# Tracing side-chain changes in a minibinder against pyridoxine/pyridoxamine 5'-phosphate oxidase

The target was pyridoxine/pyridoxamine 5'-phosphate oxidase from Alphaproteobacteria.

Target sequence: MSETSKDANLSAETNPGKKAAGPPLLGCYDDLDGSCTHAWALLARGVKDRRSPFHTPSVATITPHGFPEIRTVVLRACDTDAHNLRFHTDTRSGKIADIQQNPNASLHFYDHGAKIQLRVRARLELLTGNAYDAAWNATRPMSRECYQVTQSPGSPLSVPSDVVFDADATNDGADHFAPVIAHVQQIEWLYLAARGHRRAIFDFTTPEPQHNWLVP

Starting binder: SFQAFKKRHSPPAQQVLQRGFDRYQQAVADAREFPDDDPLGLDLEGQLVALDADFDESAYDFLETWRESRH

Predicted structure:
Amino acid sequence: MSETSKDANLSAETNPGKKAAGPPLLGCYDDLDGSCTHAWALLARGVKDRRSPFHTPSVATITPHGFPEIRTVVLRACDTDAHNLRFHTDTRSGKIADIQQNPNASLHFYDHGAKIQLRVRARLELLTGNAYDAAWNATRPMSRECYQVTQSPGSPLSVPSDVVFDADATNDGADHFAPVIAHVQQIEWLYLAARGHRRAIFDFTTPEPQHNWLVP
Amino acid sequence: SFQAFKKRHSPPAQQVLQRGFDRYQQAVADAREFPDDDPLGLDLEGQLVALDADFDESAYDFLETWRESRH
């Protein structure tokens, strides 16, 4: 793994004469429908490009006691026509109890370089049947070992190295694999442009999607 | 190097990375011993490039899966 360490460019913030050198405005700055298309293009790129900050969004779920829980997931798929996203988890994760009790969730995407935030409202669904099989069959053997850990995620551990893998795991650990589809209901798009911020909401819950500019 | 890469990660992740690397090394040894058995018809150099790329992709995917499955 070769990743170049990058210094924070604090000098740009302490040099007032350089503030105008920010990134160029998006072509969709004044184009509401274009901004929606751009949001989905970023999500689709987030699936394919590990360097995209959209590759590792946060997902918030609601516990049975009504408390919000949030954690990072990996964006595994994006269907721009069906308006759904996919991530994967472990059946023993607290997320599963949350999703089964209350399928409402939020996903948060932020790219500080592009200055774009997406706040996604979705309904989560655990995949079963053929969709489950397809996702599991595509999972690489090394990655399947994550589902062969004997201890549930978040369970107590005396020392950090005491993680135990089950060498005899049934079907390589498939019983612990939980692909989750997010049926997107809304996307709130925020663009932090130096020239003036833009905020919009895209609603996919009606037969004809409703898009609106919002006050930033 | 692989060892420097592996050492950046938690001990349980290191175990998985090491098992994957051992399988990759075995596949390289097999390709060097029987280079004409490649089902894709690649020469040895092409086989070694493909094996290296497959291991790299598997290792990165595992590390991401480790994060998402253990959160």

Every structure and every effect on binding described here was computed, not measured.

## Mutant 1

The first change was A to V at position 59, in the binder's third helix, where alanine only grazed the target's M142. Following this change, predicted binding was enhanced, and the mutant became the parent sequence. V59 packed against M142, its extra methyl groups probably filling space beside the greasy methionine.

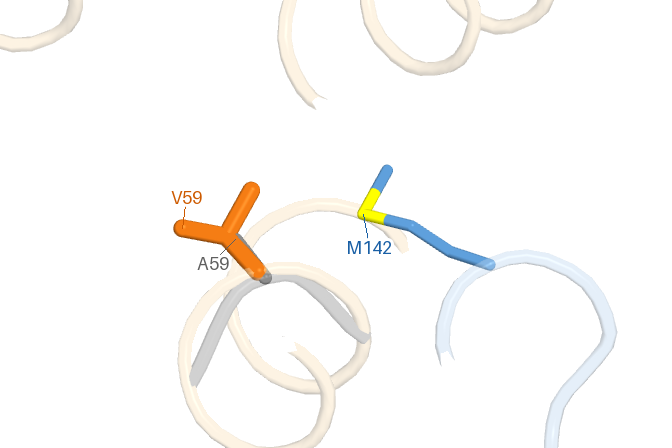
A to V at position 59 beside M142, with the old side chain in gray, the new one in orange and target residues in blue. Throughout, dashed lines are the polar contacts of just the one model drawn; the description keeps to bonds found in a majority of the models.

## Mutant 2

This mutant combined R to I at position 23, in the second helix, with E to P at position 64, in the third. R23 had formed a salt bridge with the target's E145, while E64 had paired with R50, hydrogen-bonded to H55 and rested on V74.

In predicted binding, the parent sequence won by a wide margin and was retained. The mutant could not be placed reliably on the target. Both changes removed a complementary charge, and proline may also have distorted the helix, so the blame could not be divided.

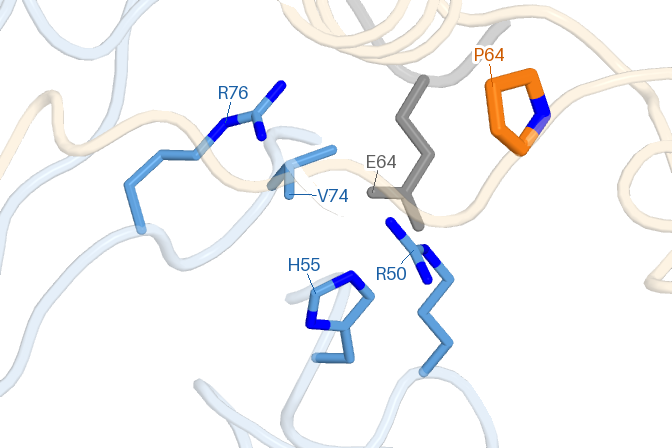
E to P at position 64, overlaid on the earlier design's pose, with the target's R50, H55, V74 and R76.

## Mutant 3

Next came Y to L at position 60 and H to N at position 71. Y60 had leaned on the target's R50, and the backbone of the terminal H71 had hydrogen-bonded to K95.

This form was predicted to grip the target more tightly, and both changes were carried forward. L60 still met R50. N71 kept the K95 bond, packed on the target's R71 and hydrogen-bonded to the backbone of T72, while the binder's V16 and L17 settled against M142. Better anchoring of the tail was a plausible reason, though neither change was tested alone.

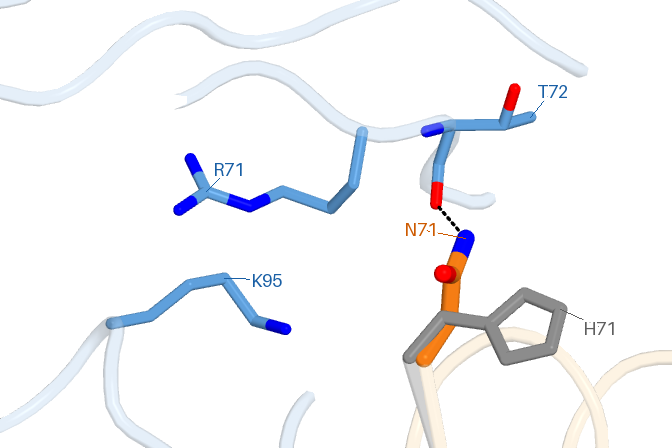
H to N at position 71, with the target's R71, T72 and K95.

## Mutant 4

The changes were E to Q at position 64 and W to Y at position 66. E64 had engaged the target's R50, H55 and V74, and W66 had spread across C146, V149 and F165.

This one was dropped, with weaker predicted binding. Q64 hydrogen-bonded to R50 and H55 but gave up the salt bridge and V74, and Y66 reached only C146. Either the missing charge or the smaller ring could have been responsible.

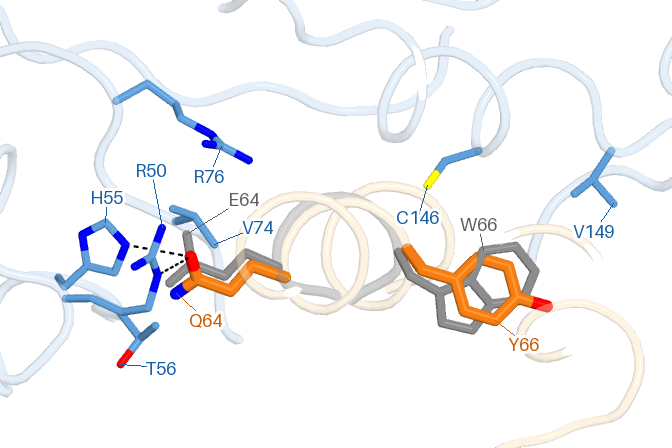
E to Q at position 64 and W to Y at position 66, with target residues including R50, H55, C146 and V149.

## Mutant 5

Where the third helix ran into the tail, the changes were E to Y at position 68 and S to T at position 69. E68 had paired with the target's R76 and packed on V74 and H88, and S69 had rested on Y147.

The pair amounted to a predicted upgrade in binding and joined the parent sequence. Y68 lay against T56, T72 and V74. T69 hydrogen-bonded to Y147 and the H88 backbone, and its own backbone bonded to T89 and D90. The binder's E64 picked up a salt bridge to R76, and D61 one to R50. Together these gains apparently outweighed some lost packing between the second helix and the target's V163 and F165.

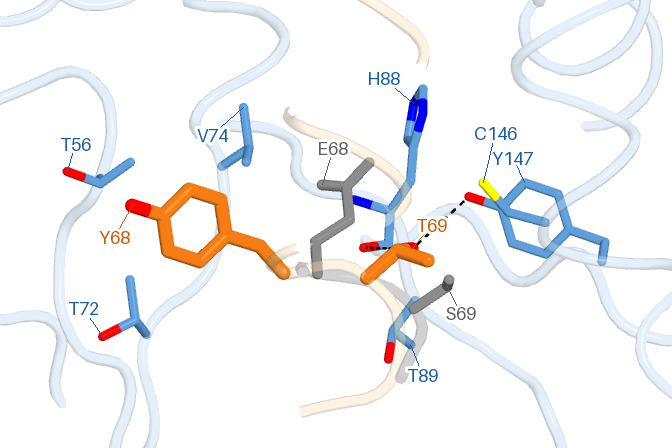
E to Y at position 68 and S to T at position 69, with target residues including T56, T72, V74, H88, T89 and Y147.

## Mutant 6

The lone change was V to T at position 16, where valine in the second helix packed on the target's M142 and E145. In the model this looked like a step backward, and valine stayed. T16 kept its neighbours and even hydrogen-bonded to E145, but partly burying a hydroxyl beside methionine may have cost more than that bond returned.

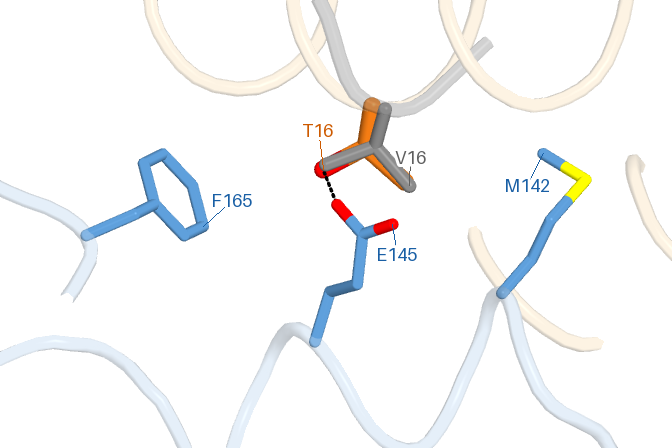
V to T at position 16, with the target's M142, E145 and F165.

## Mutant 7

Here V to R at position 16 accompanied R to L at position 70. V16 had sat on the target's M142 and E145. R70, despite the like charge of R92 nearby, had paired with D90, hydrogen-bonded to the Q151 backbone and packed on V149 and P153.

After these changes, predicted binding was sharply reduced, and both were discarded. R16 found a salt bridge to E145 but left M142 for F165. L70 merely packed on D90 and P153, and the binder's T69 lost its bonds to H88 and D90. A loosened tail probably contributed, although the arginine could not be cleared.

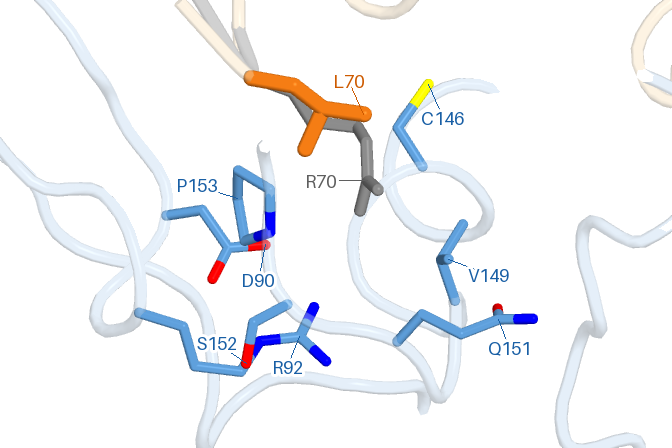
R to L at position 70, with target residues including D90, R92, V149, Q151 and P153.

## Mutant 8

This mutant carried F to T at position 62 and E to K at position 64. F62 had covered the target's M142 and C146, and E64 now bridged R50 and R76 while touching H55 and V74.

Against the parent sequence, the predicted advantage lay heavily with the parent, which stood. T62 hydrogen-bonded to the backbone of M142 and S143 but no longer reached C146. K64 lost the salt bridges and put a positive charge beside R76. Repulsion and reduced nonpolar burial were both likely culprits.

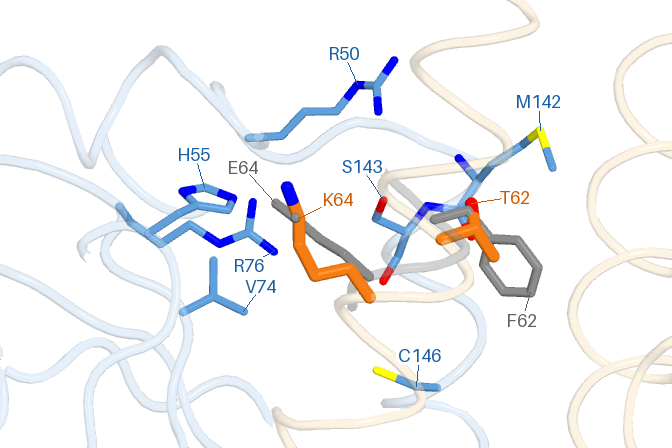
F to T at position 62 and E to K at position 64, with target residues including R50, R76, M142 and C146.

## Mutant 9

The change was V to L at position 16, again replacing the side chain that lay on the target's M142 and E145. The leucine form was expected to hold the target less tightly and was set aside. L16 touched E145 and F165 but lost M142, although the binder's L17 reached it. Given the threonine result, the site seemed sensitive to shape as well as polarity.

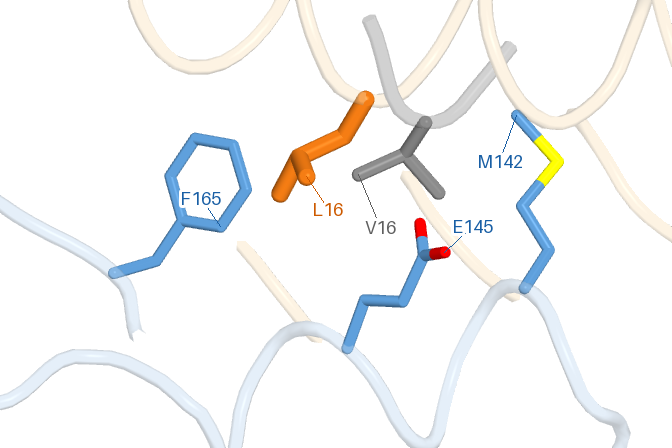
V to L at position 16, with the target's M142, E145 and F165.

## Mutant 10

V to I at position 16 was paired with D to Q at position 54. V16 had packed on the target's M142 and E145, and D54, in the third helix, had made a salt bridge and a backbone hydrogen bond with R140.

The prediction was essentially no gain and no loss, so the parent sequence stayed. I16, nonpolar and beta-branched like valine, preserved the packing, while Q54 hardly reached R140. Unless the effects cancelled, isoleucine was tolerated and the D54 salt bridge was dispensable.

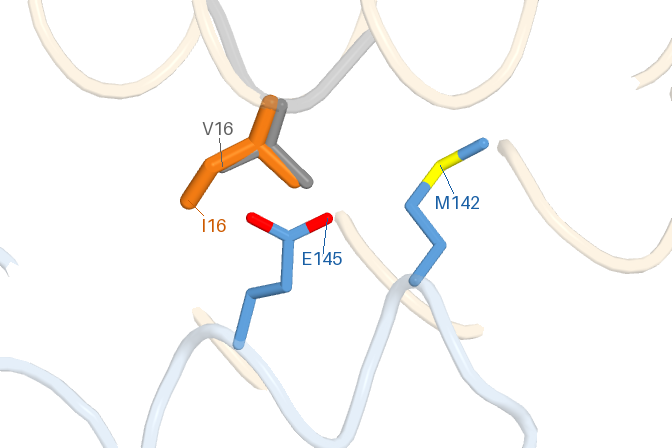
V to I at position 16, with the target's M142 and E145.

## Mutant 11

The change was E to N at position 57, where glutamate had paired with the target's R50 and packed on R140. It proved roughly neutral for predicted binding and was not adopted. N57 lost R50 and only brushed R140. The binder's D61 and E64 may have satisfied R50 well enough, and new second-helix packing on the target's V163 and F165 may have compensated.

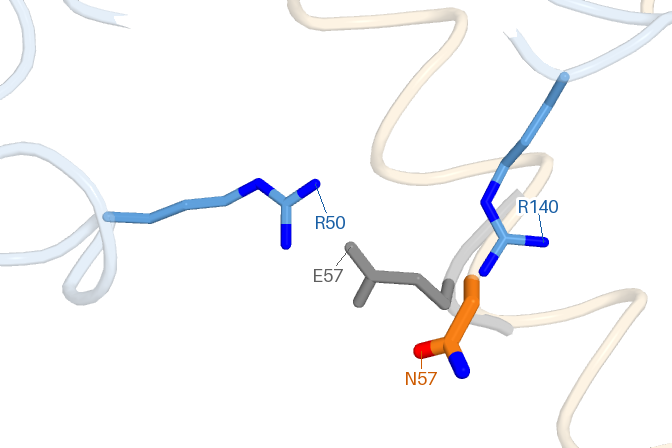
E to N at position 57, with the target's R50 and R140.

## Mutant 12

This mutant had S to W at position 58 and W to Y at position 66. S58 had hydrogen-bonded to the target's R140, and W66 had covered C146, V149 and F165.

The computed result looked like a setback, and neither change was kept. W58 packed on R140, P141 and M142, but the serine's hydrogen bond and the D54 salt bridge disappeared. Y66 again touched only C146. Its presence here and in mutant 4 cast suspicion on the smaller ring without isolating it.

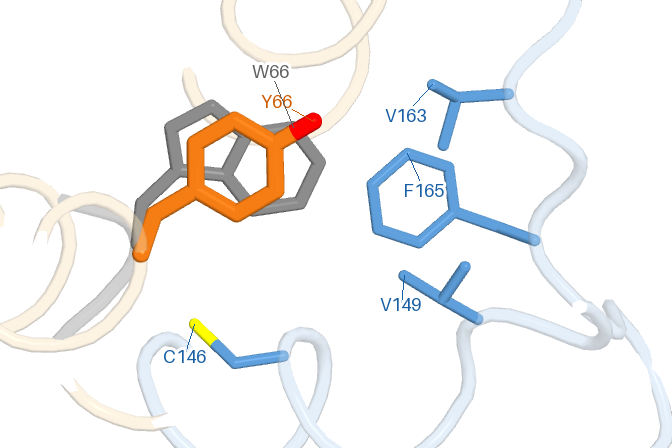
W to Y at position 66, with the target's C146, V149, V163 and F165.

## Mutant 13

The changes were F to L at position 62 and T to E at position 65. F62 had packed on the target's M142 and C146, while T65 had hydrogen-bonded to R76 and nestled among S143, C146 and Y147.

With these changes, predicted binding fell steeply, and the parent sequence was retained. L62 kept M142 but lost C146. E65 held its packing and gained a salt bridge to R76 and a hydrogen bond to Y147, so the contacts did not readily explain so large a drop. Burying a carboxylate in that snug site may have been costly.

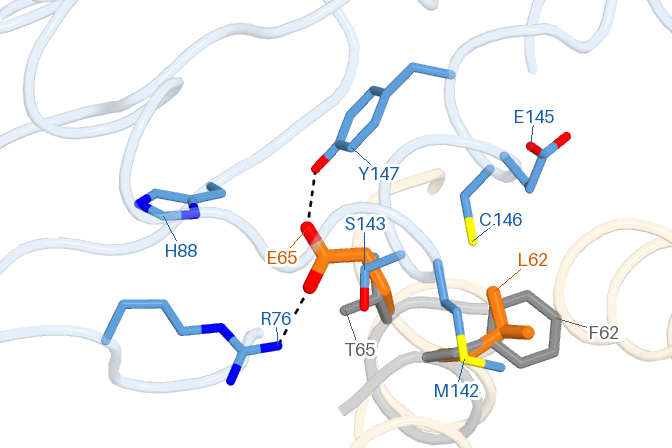
F to L at position 62 and T to E at position 65, with target residues including R76, M142, S143, C146 and Y147.

## Mutant 14

The change was E to D at position 64, shortening the acid that touched the target's R50, R76, H55 and V74. Mutant and parent sequence came out about tied in predicted binding, and glutamate stayed. D64 lost R76 and V74 but kept the R50 salt bridge and the H55 hydrogen bond, suggesting that charge mattered more than reach.

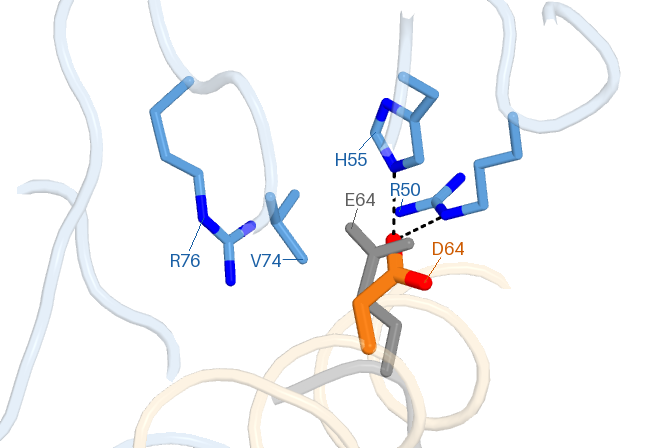
E to D at position 64, with the target's R50, H55, V74 and R76.

## Mutant 15

E to Q at position 57 came with D to H at position 61. E57 had paired with the target's R50, and D61 had bridged R50 and R76 and hydrogen-bonded to S143; both had packed on R140.

This form was predicted to grip less tightly and was rejected. Q57 hydrogen-bonded to R50 and H61 to R76, but their salt bridges were gone, and the binder's T69 lost its bonds to H88 and Y147. Since mutant 11 had tolerated a neutral residue at 57, losing D61 was the likelier cause, though removing both acids may have compounded the damage.

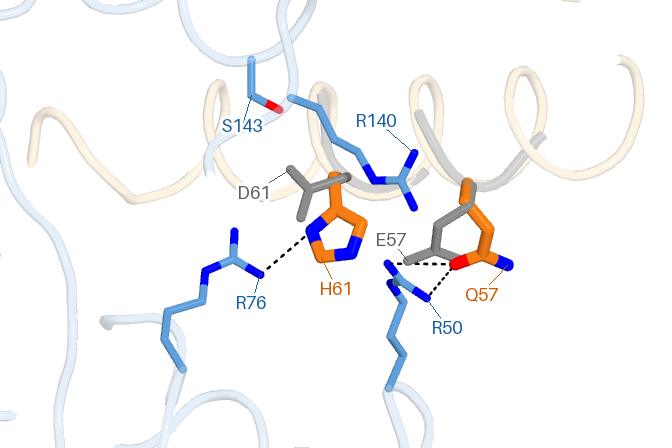
E to Q at position 57 and D to H at position 61, with the target's R50, R76, R140 and S143.

## What the target wants from a binder

The best design was mutant 5, carrying V59, L60, Y68, T69 and N71. It had a confidently modelled interface and was predicted to bind far better than the starting design.

Final binder: SFQAFKKRHSPPAQQVLQRGFDRYQQAVADAREFPDDDPLGLDLEGQLVALDADFDESVLDFLETWRYTRN

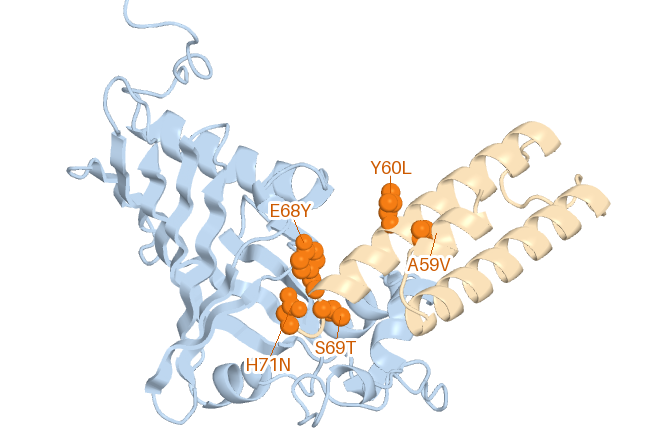
The final complex, with the target in pale blue, the binder in pale orange and side chains that differ from the start as orange spheres.

The predictions favored acids at binder positions 61 and 64, facing the target's R50 and R76, with either glutamate or aspartate at 64. The acids at 54 and 57 appeared more expendable. The target's nonpolar surface at M142, C146, V149 and F165 suited valine at 59, large aromatics at 62 and 66, and a nonpolar, beta-branched residue at 16. The best model also kept a small, neutral T65 against the target's Y147, and R19 and R23 paired with its E145. Around the binder's tail, the favored arrangement had Y68 packing on the target's V74, T69 and N71 hydrogen-bonding to its backbone, and R70 pairing with its D90.

The predictions argued against threonine or leucine at 16. Less certainly, because these changes came in pairs, they disfavored proline, lysine or glutamine at 64, histidine at 61, smaller side chains at 62 or 66, bulk at 58, an acid at 65 and loss of R70. A new hydrogen bond or salt bridge was not in itself enough to improve predicted binding.